# Nanobody substitutions against a Neiella DUF465 domain-containing protein

Target, the DUF465 domain-containing protein from Neiella: MSDSNHALTHDFPEFYNRIRSLHIEDSDFRQQNERYHALDRQINALEARGVPIDDQTFVDMKMERANLKDALYQRLIER

Starting nanobody, numbered sequentially along the chain like the target: QVQLQESGGGLVQAGGSLRLSCAGSGRTDALELTAWFRQAPGKEREFVSSILWEDGFAVYRDSVKGRFTIARDNAANAVYLQMNSLKPEDTAVYYCAALLIDSPDVYWGQGTQVTVSS

Predicted complex (target, then binder):
Amino acid sequence: MSDSNHALTHDFPEFYNRIRSLHIEDSDFRQQNERYHALDRQINALEARGVPIDDQTFVDMKMERANLKDALYQRLIER
Amino acid sequence: QVQLQESGGGLVQAGGSLRLSCAGSGRTDALELTAWFRQAPGKEREFVSSILWEDGFAVYRDSVKGRFTIARDNAANAVYLQMNSLKPEDTAVYYCAALLIDSPDVYWGQGTQVTVSS
Repeated sequence: MSDSNHALTHDFPEFYNRIRSLHIEDSDFRQQNERYHALDRQINALEARGVPIDDQTFVDMKMERANLKDALYQRLIER
Repeated sequence: QVQLQESGGGLVQAGGSLRLSCAGSGRTDALELTAWFRQAPGKEREFVSSILWEDGFAVYRDSVKGRFTIARDNAANAVYLQMNSLKPEDTAVYYCAALLIDSPDVYWGQGTQVTVSS
């Protein structure tokens, strides 16, 4: 099954079923997961081509991605 | 291959607005991401904003957040940068750049001048 929001399931394959359930049932989780996926795609696309993006902007993007990942993980380990 | 043409630059007073356009031609069906950069005289080219073609998700440098908005038009194969509350510090040549899904290359436009007078 193709899943356009697979960055989180790649990071945490042991939570595959819980990620899918939360994505369907919880709008806050879904919004954060969608943002995490989109930000991850942008960072990876820009990095892969060596686009001349300034260091601070890249650091800020990567920090936001890490913060989203941490917040999503906390939701996965609840209960 | 994709070709990009910027337009919409000009002279504007501080506090004013401009809308830049980046029109794409060629392999526009493979567009993955379009970004805006700017370069002021004597400075290095810097990232301004980027947008994913698939879902319209946008990223901005901190200094333009809340003032600039990037958008894409899938039908026109174009990306726009709405620039509000312009400051003299925004004076630069603005370039668009495109990434294609199946290419390692970065495709650049020729640039459009934005001049913000105090």

All structures here are computed, and every outcome reflects a predicted interface rather than a measured affinity.

## CDR2 around target Q42

The first variant carries I51Q in CDR2, and predicted affinity increases. Isoleucine and glutamine both make only marginal contact with target Q42, so the contacts do not explain the gain. This variant becomes the template, the best design so far, on which further substitutions are made.

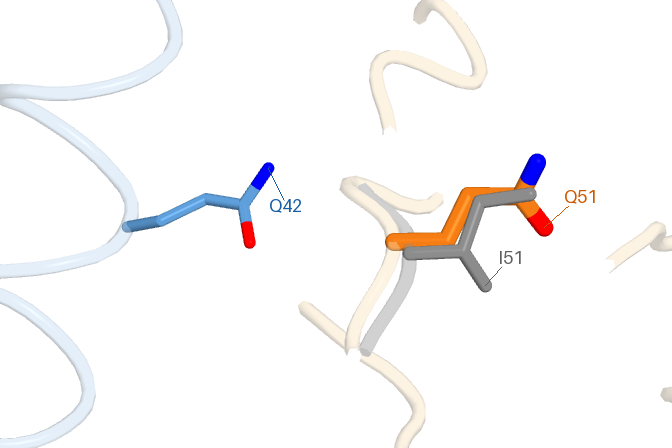
I51Q beside target Q42, with the old side chain gray, the new one orange and target residues blue. These views use one predicted model apiece and draw its polar contacts as dashes; the text follows the consensus of the predictions, so the two can differ.

V59S, also in CDR2, leaves predicted binding essentially unchanged. Valine rests against target Q42 and M61, whereas serine gives up that packing and hydrogen-bonds to Q42. The polar contact may offset the lost nonpolar surface. The template keeps V59.

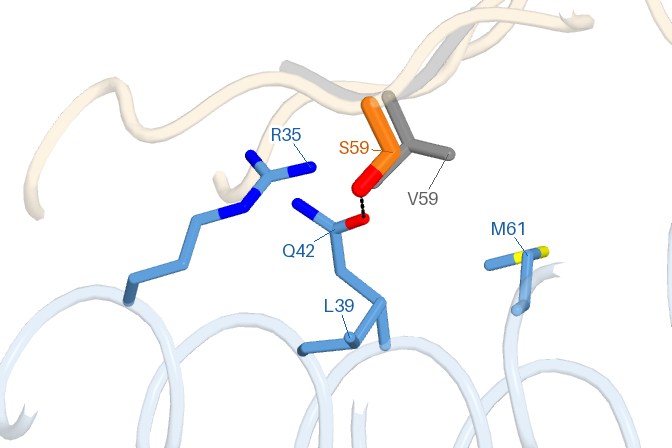
V59S with target R35, L39, Q42 and M61.

With L52I in CDR2, the calculation shows no clear preference. Leucine lies against target A38, R41 and Q42. Isoleucine, which branches closer to the backbone, retains R41 and Q42 but leaves A38, apparently at little cost. L52 stays in the template.

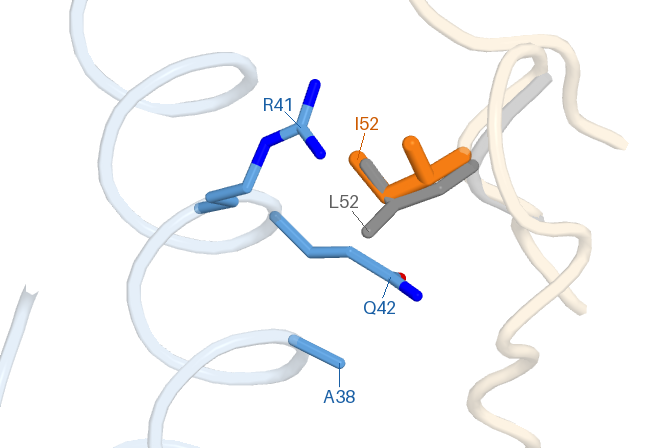
L52I with target A38, R41 and Q42.

S50D in CDR2 is strongly disfavored by the calculation. The serine hydroxyl hydrogen-bonds to target Q42, while the aspartate variant cannot be placed reliably on the target. A plausible cause is the cost of burying a larger, charged group against a neutral partner. The template retains S50.

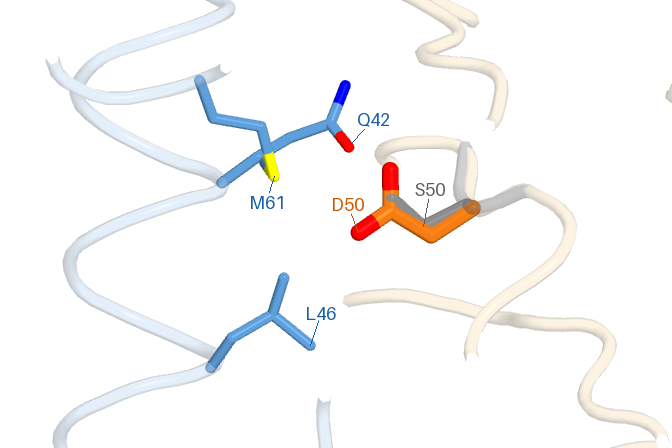
S50D, superimposed on the template's pose, with target Q42, L46 and M61.

## CDR1 and CDR3 near target L46 and R49

L33I in CDR1 and L99F in CDR3 are introduced together, and predicted affinity rises sharply. Binder position 33 keeps its contact with target Q42 but loses L46. At position 99, leucine touches target A45 and R49, and phenylalanine extends this to L46 and V51. A broad ring suits such a patch of aliphatic side chains, bordered by the nonpolar stem of an arginine.

The framework contacts shift as well. Binder R45 now meets target P52, while binder F47 touches target L46 and forms a backbone-to-backbone hydrogen bond with P52. Binder E32 loses its salt bridge to target R49, binder L52 leaves target Q42, and binder W108 leaves target P52. Fuller coverage of the hydrophobic patch may underlie the gain, but neither substitution can be credited alone. Both enter the template.

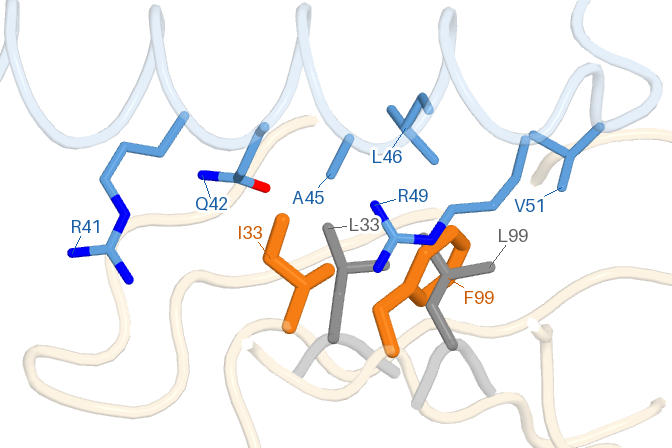
L33I and L99F with target R41, Q42, A45, L46, R49 and V51.

## CDR2 along the target helix from R35 to Q42

Predicted binding is improved by L52Y. In this template, leucine contacts target A38 and R41. Tyrosine keeps both and reaches H37, which it engages through packing and a hydrogen bond. The longer, flat side chain probably helps by covering more of the helix face. Y52 is carried forward.

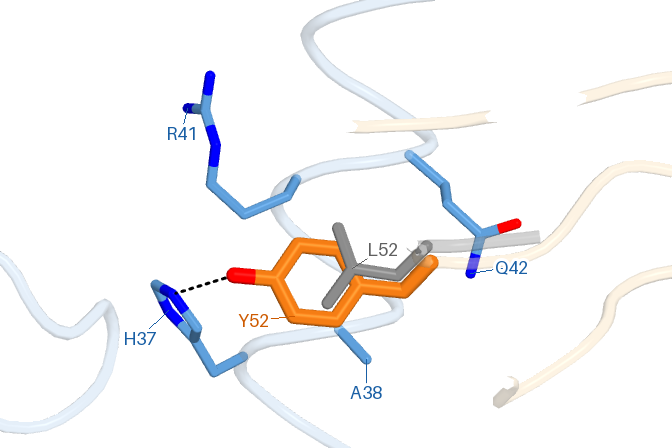
L52Y with target H37, A38, R41 and Q42.

S50R is predicted to diminish binding greatly. In place of the complex in which serine hydrogen-bonds to target Q42, the model gives no dependable arrangement. Since both aspartate and arginine are disfavored here, limited room or poor tolerance of buried charge seems likelier than a preference for one sign of charge. S50 is kept.

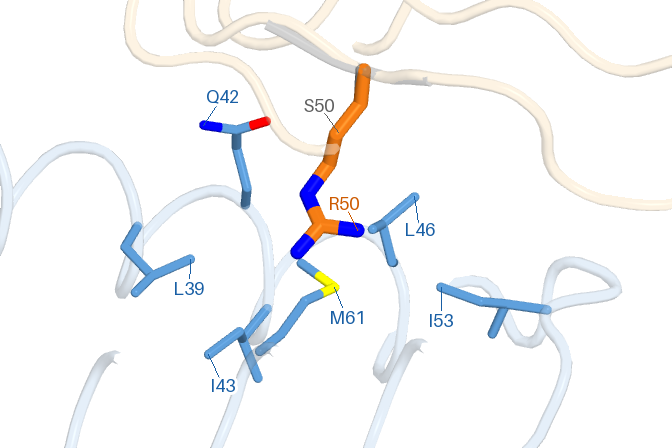
S50R, superimposed on the template's pose, with target L39, Q42, I43, L46, I53 and M61.

F57W in CDR2 has no appreciable effect on predicted affinity. Phenylalanine sits against target R35, A38 and L39, and its backbone hydrogen-bonds to Q42. Tryptophan preserves all of this except the L39 contact, so the larger ring appears to be accommodated without benefit. The template keeps F57.

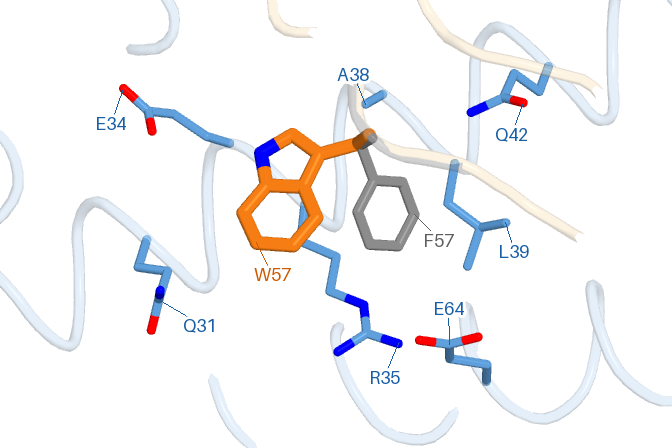
F57W with target R35, A38, L39, Q42 and neighboring residues.

## CDR2 and CDR3 along the helix and the adjoining loop

When F57L in CDR2 is combined with P104W in CDR3, predicted affinity falls steeply. In the template, F57 covers target R35, A38 and L39, and P104 only grazes target R49. The variant yields no trustworthy complex. Leucine offers the helix less surface, and replacing a rigid proline with tryptophan could reshape CDR3, but the two effects cannot be separated. Neither substitution is kept.

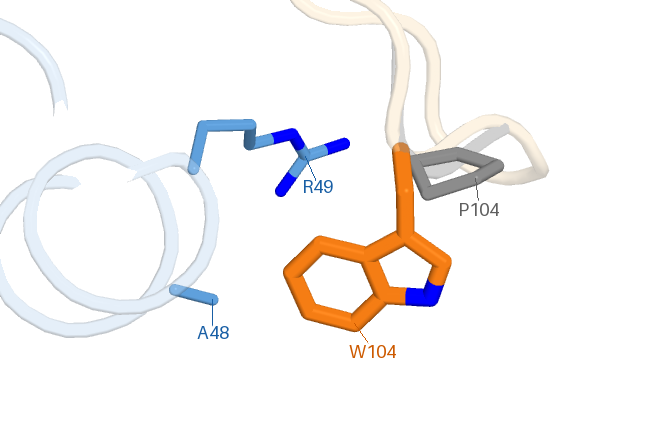
P104W, superimposed on the template's pose, with target A48 and R49.

The calculation strongly disfavors V106Y in CDR3. Valine leans on target R49, whereas tyrosine contacts target P52 instead, and binder R45 loses its own contact with that proline. Binder I33 moves from target Q42 to L46, binder E32 switches its salt bridge from target R41 to R49, and binder D55 pairs with R41. These scattered changes suggest that the bulky ring alters how the nanobody sits, with the new salt bridges failing to compensate. V106 remains.

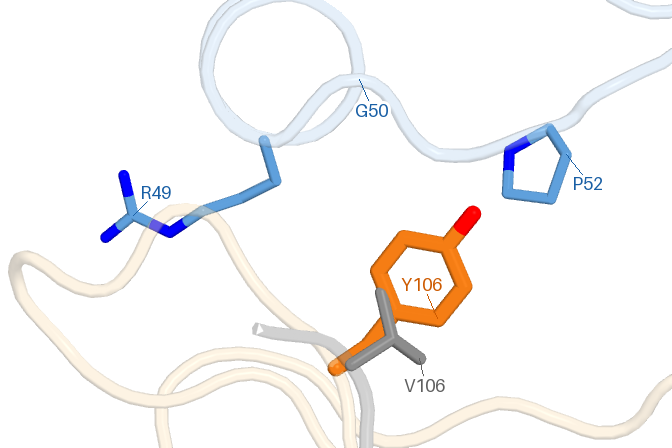
V106Y with target R49, G50 and P52, with the template binder superimposed on the variant's pose.

Y52W brings a large decrease in predicted affinity. Tyrosine spans target H37, A38 and R41; tryptophan keeps only R41 among these and makes a backbone hydrogen bond to Q42. Binder E32 again moves from target R41 to R49, binder D55 pairs with R41, and the backbone of binder S50 bonds to Q42. The framework loses two of its partners, as binder R45 leaves target P52 and binder F47 leaves target L46. The fused ring may be too wide to lie as tyrosine does, disturbing the wider interface. The template keeps Y52.

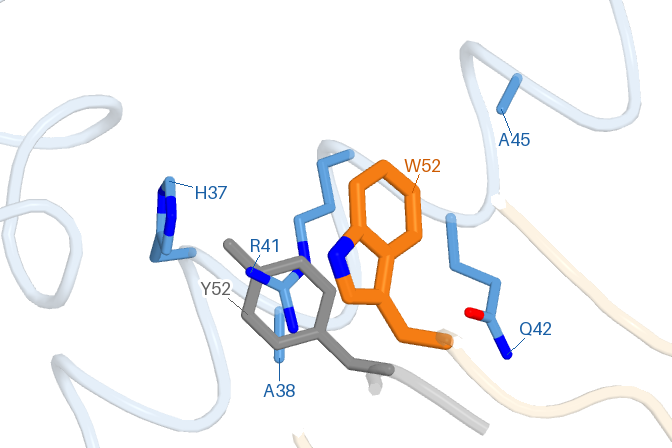
Y52W with target H37, A38, R41, Q42 and A45.

Predicted binding is reduced by F99W. Both rings contact target A45, L46, R49 and V51, so the contacts alone do not account for the difference. Tryptophan may simply fit less comfortably in a space that phenylalanine already fills. F99 is retained.

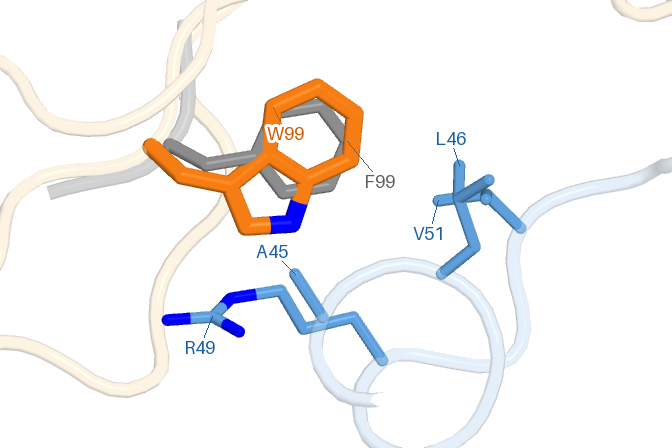
F99W with target A45, L46, R49 and V51.

The CDR2 pair S50G and D55Y is predicted to diminish binding substantially. In the template, S50 hydrogen-bonds to target Q42, while D55 is at the fringe of target E34 and A38. The variant's placement is too uncertain to assign contacts. Glycine removes the hydroxyl and loosens the backbone, and tyrosine replaces a small acid with a large ring; either could be responsible. The template is unaltered.

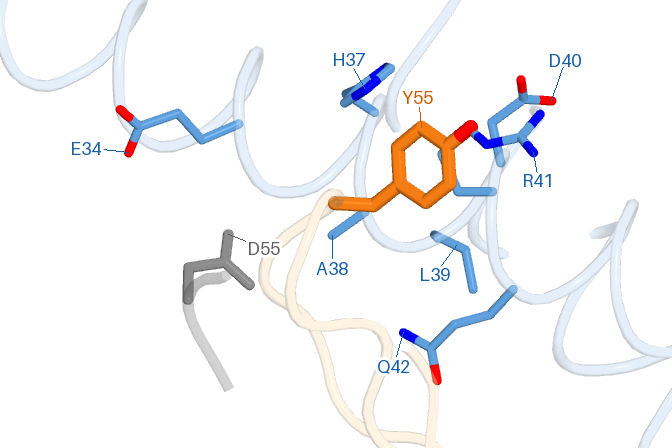
D55Y, superimposed on the template's pose, with target E34, H37, A38, R41 and neighboring residues.

With V106F, predicted affinity decreases markedly. Phenylalanine keeps the valine's contact with target R49 and adds V51, but binder F99 loses touch with target A45. The new ring may crowd the patch that F99 occupies. Because tyrosine is also disfavored here, aromatic bulk is a more likely problem than the hydroxyl. V106 stays.

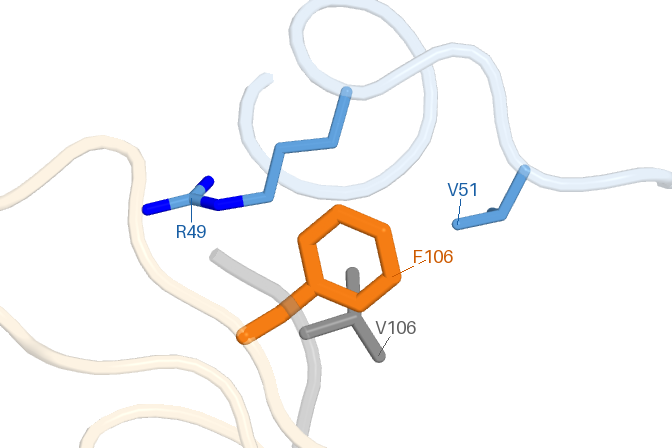
V106F with target R49 and V51.

V59T is heavily disfavored by the calculation. Valine contacts target M61 in this template, and the threonine variant has no reliably modelled binding mode. Exchanging a methyl for a hydroxyl could weaken packing against methionine, yet serine was tolerated in an earlier template, so polarity alone is not an explanation. The position may have become more sensitive as its surroundings changed. The template keeps V59.

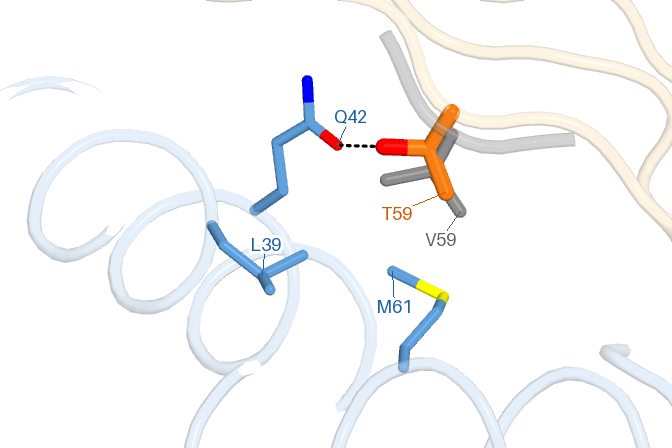
V59T with target L39, Q42 and M61.

Predicted affinity falls with Y52N. Asparagine gives up the tyrosine's contacts with target H37 and R41, hydrogen-bonding instead to the A38 backbone and to Q42, which it also lies against. Binder Q51 loses its backbone hydrogen bond to target Q42, and binder E32 gains a salt bridge with target R49. The new polar contacts apparently do not replace the ring's coverage of the helix. Y52 is retained.

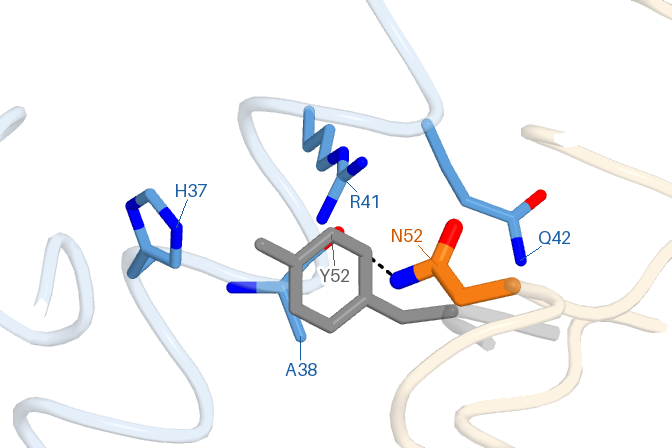
Y52N with target H37, A38, R41 and Q42.

Combining Y52S with F99E greatly reduces predicted binding. The variant lacks both the ring over target H37, A38 and R41 and the ring over target A45, L46, R49 and V51, and the model finds no credible complex. Glutamate could in principle pair with R49, but it would bring charge into a largely nonpolar patch. The share of each substitution is unknown, and neither is adopted.

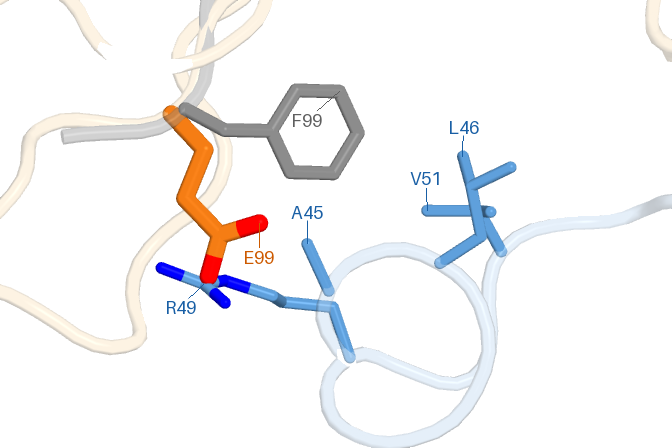
F99E, superimposed on the template's pose, with target A45, L46, R49 and V51.

Predicted binding is about the same after Q51T. Glutamine and threonine both hydrogen-bond to target Q42 through the binder's backbone, an interaction that needs no particular side chain and may explain the tolerance. The template keeps Q51.

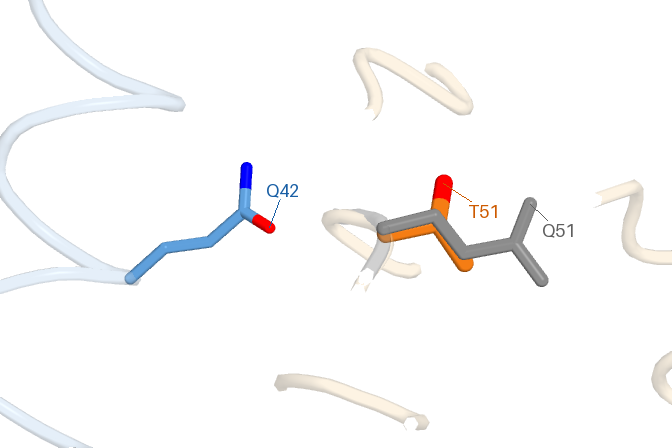
Q51T with target Q42.

Y52F and F57Y together leave predicted affinity effectively level. F52 still lies against target H37, A38 and R41, although it lacks the hydrogen bond to H37. Y57 reproduces the phenylalanine's contacts with target R35, A38 and L39 and its backbone hydrogen bond to Q42. Ring packing therefore seems to matter more than the hydroxyl at position 52, though compensation between the two substitutions cannot be excluded. The template is not replaced.

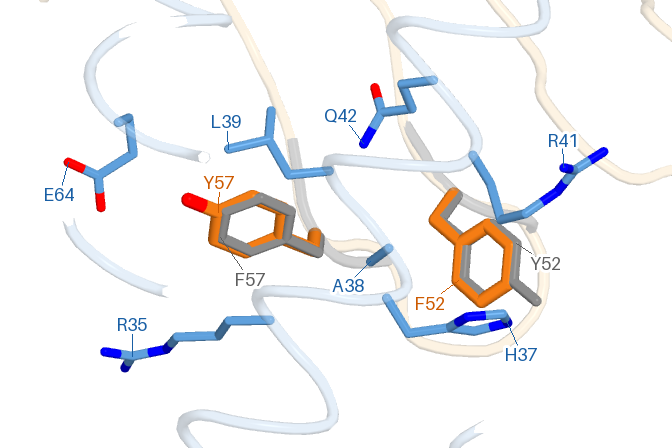
Y52F and F57Y with target R35, H37, A38, L39, R41, Q42 and E64.

## The interface as a whole

The best design carries L33I, I51Q, L52Y and L99F. Its interface is modelled with confidence, and its predicted binding is much improved over the starting nanobody.

Final sequence: QVQLQESGGGLVQAGGSLRLSCAGSGRTDALEITAWFRQAPGKEREFVSSQYWEDGFAVYRDSVKGRFTIARDNAANAVYLQMNSLKPEDTAVYYCAAFLIDSPDVYWGQGTQVTVSS

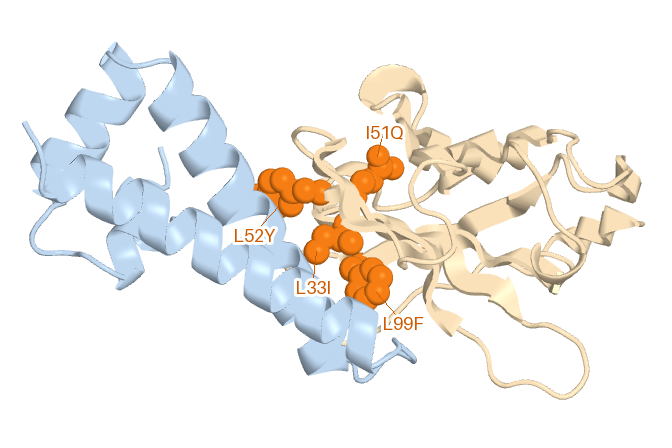
The final complex, with the target pale blue, the binder pale orange and the side chains that differ from the start as orange spheres.

The predictions favor a binder that lays single aromatic rings along the target's helix. At binder position 52, tyrosine covers target H37, A38 and R41, and phenylalanine is tolerated alongside F57Y, while tryptophan and asparagine are disfavored. Position 57, over target R35, A38 and L39, also accepts tryptophan. At position 99, phenylalanine, introduced together with I33, spans target A45, L46, R49 and V51 and is preferred to tryptophan.

Target Q42 is the polar center, hydrogen-bonded by binder S50 and the backbones of binder residues 51 and 57. The calculation favors a small, neutral serine at 50, and glutamine or threonine at 51. Valine is the safest choice at 59, against target M61, and at 106, against target R49, which also bonds to the backbones of binder L100 and S103.

Binder framework residues F37, R45 and F47 cover the target loop from V51 to I53, and salt bridges join binder E32 to target R41 and binder R61 to target D54, although none of these positions is varied. The predictions argue against charge at 50, threonine at 59, aromatic bulk at 106, and exchanging both rings at 52 and 99 for polar side chains.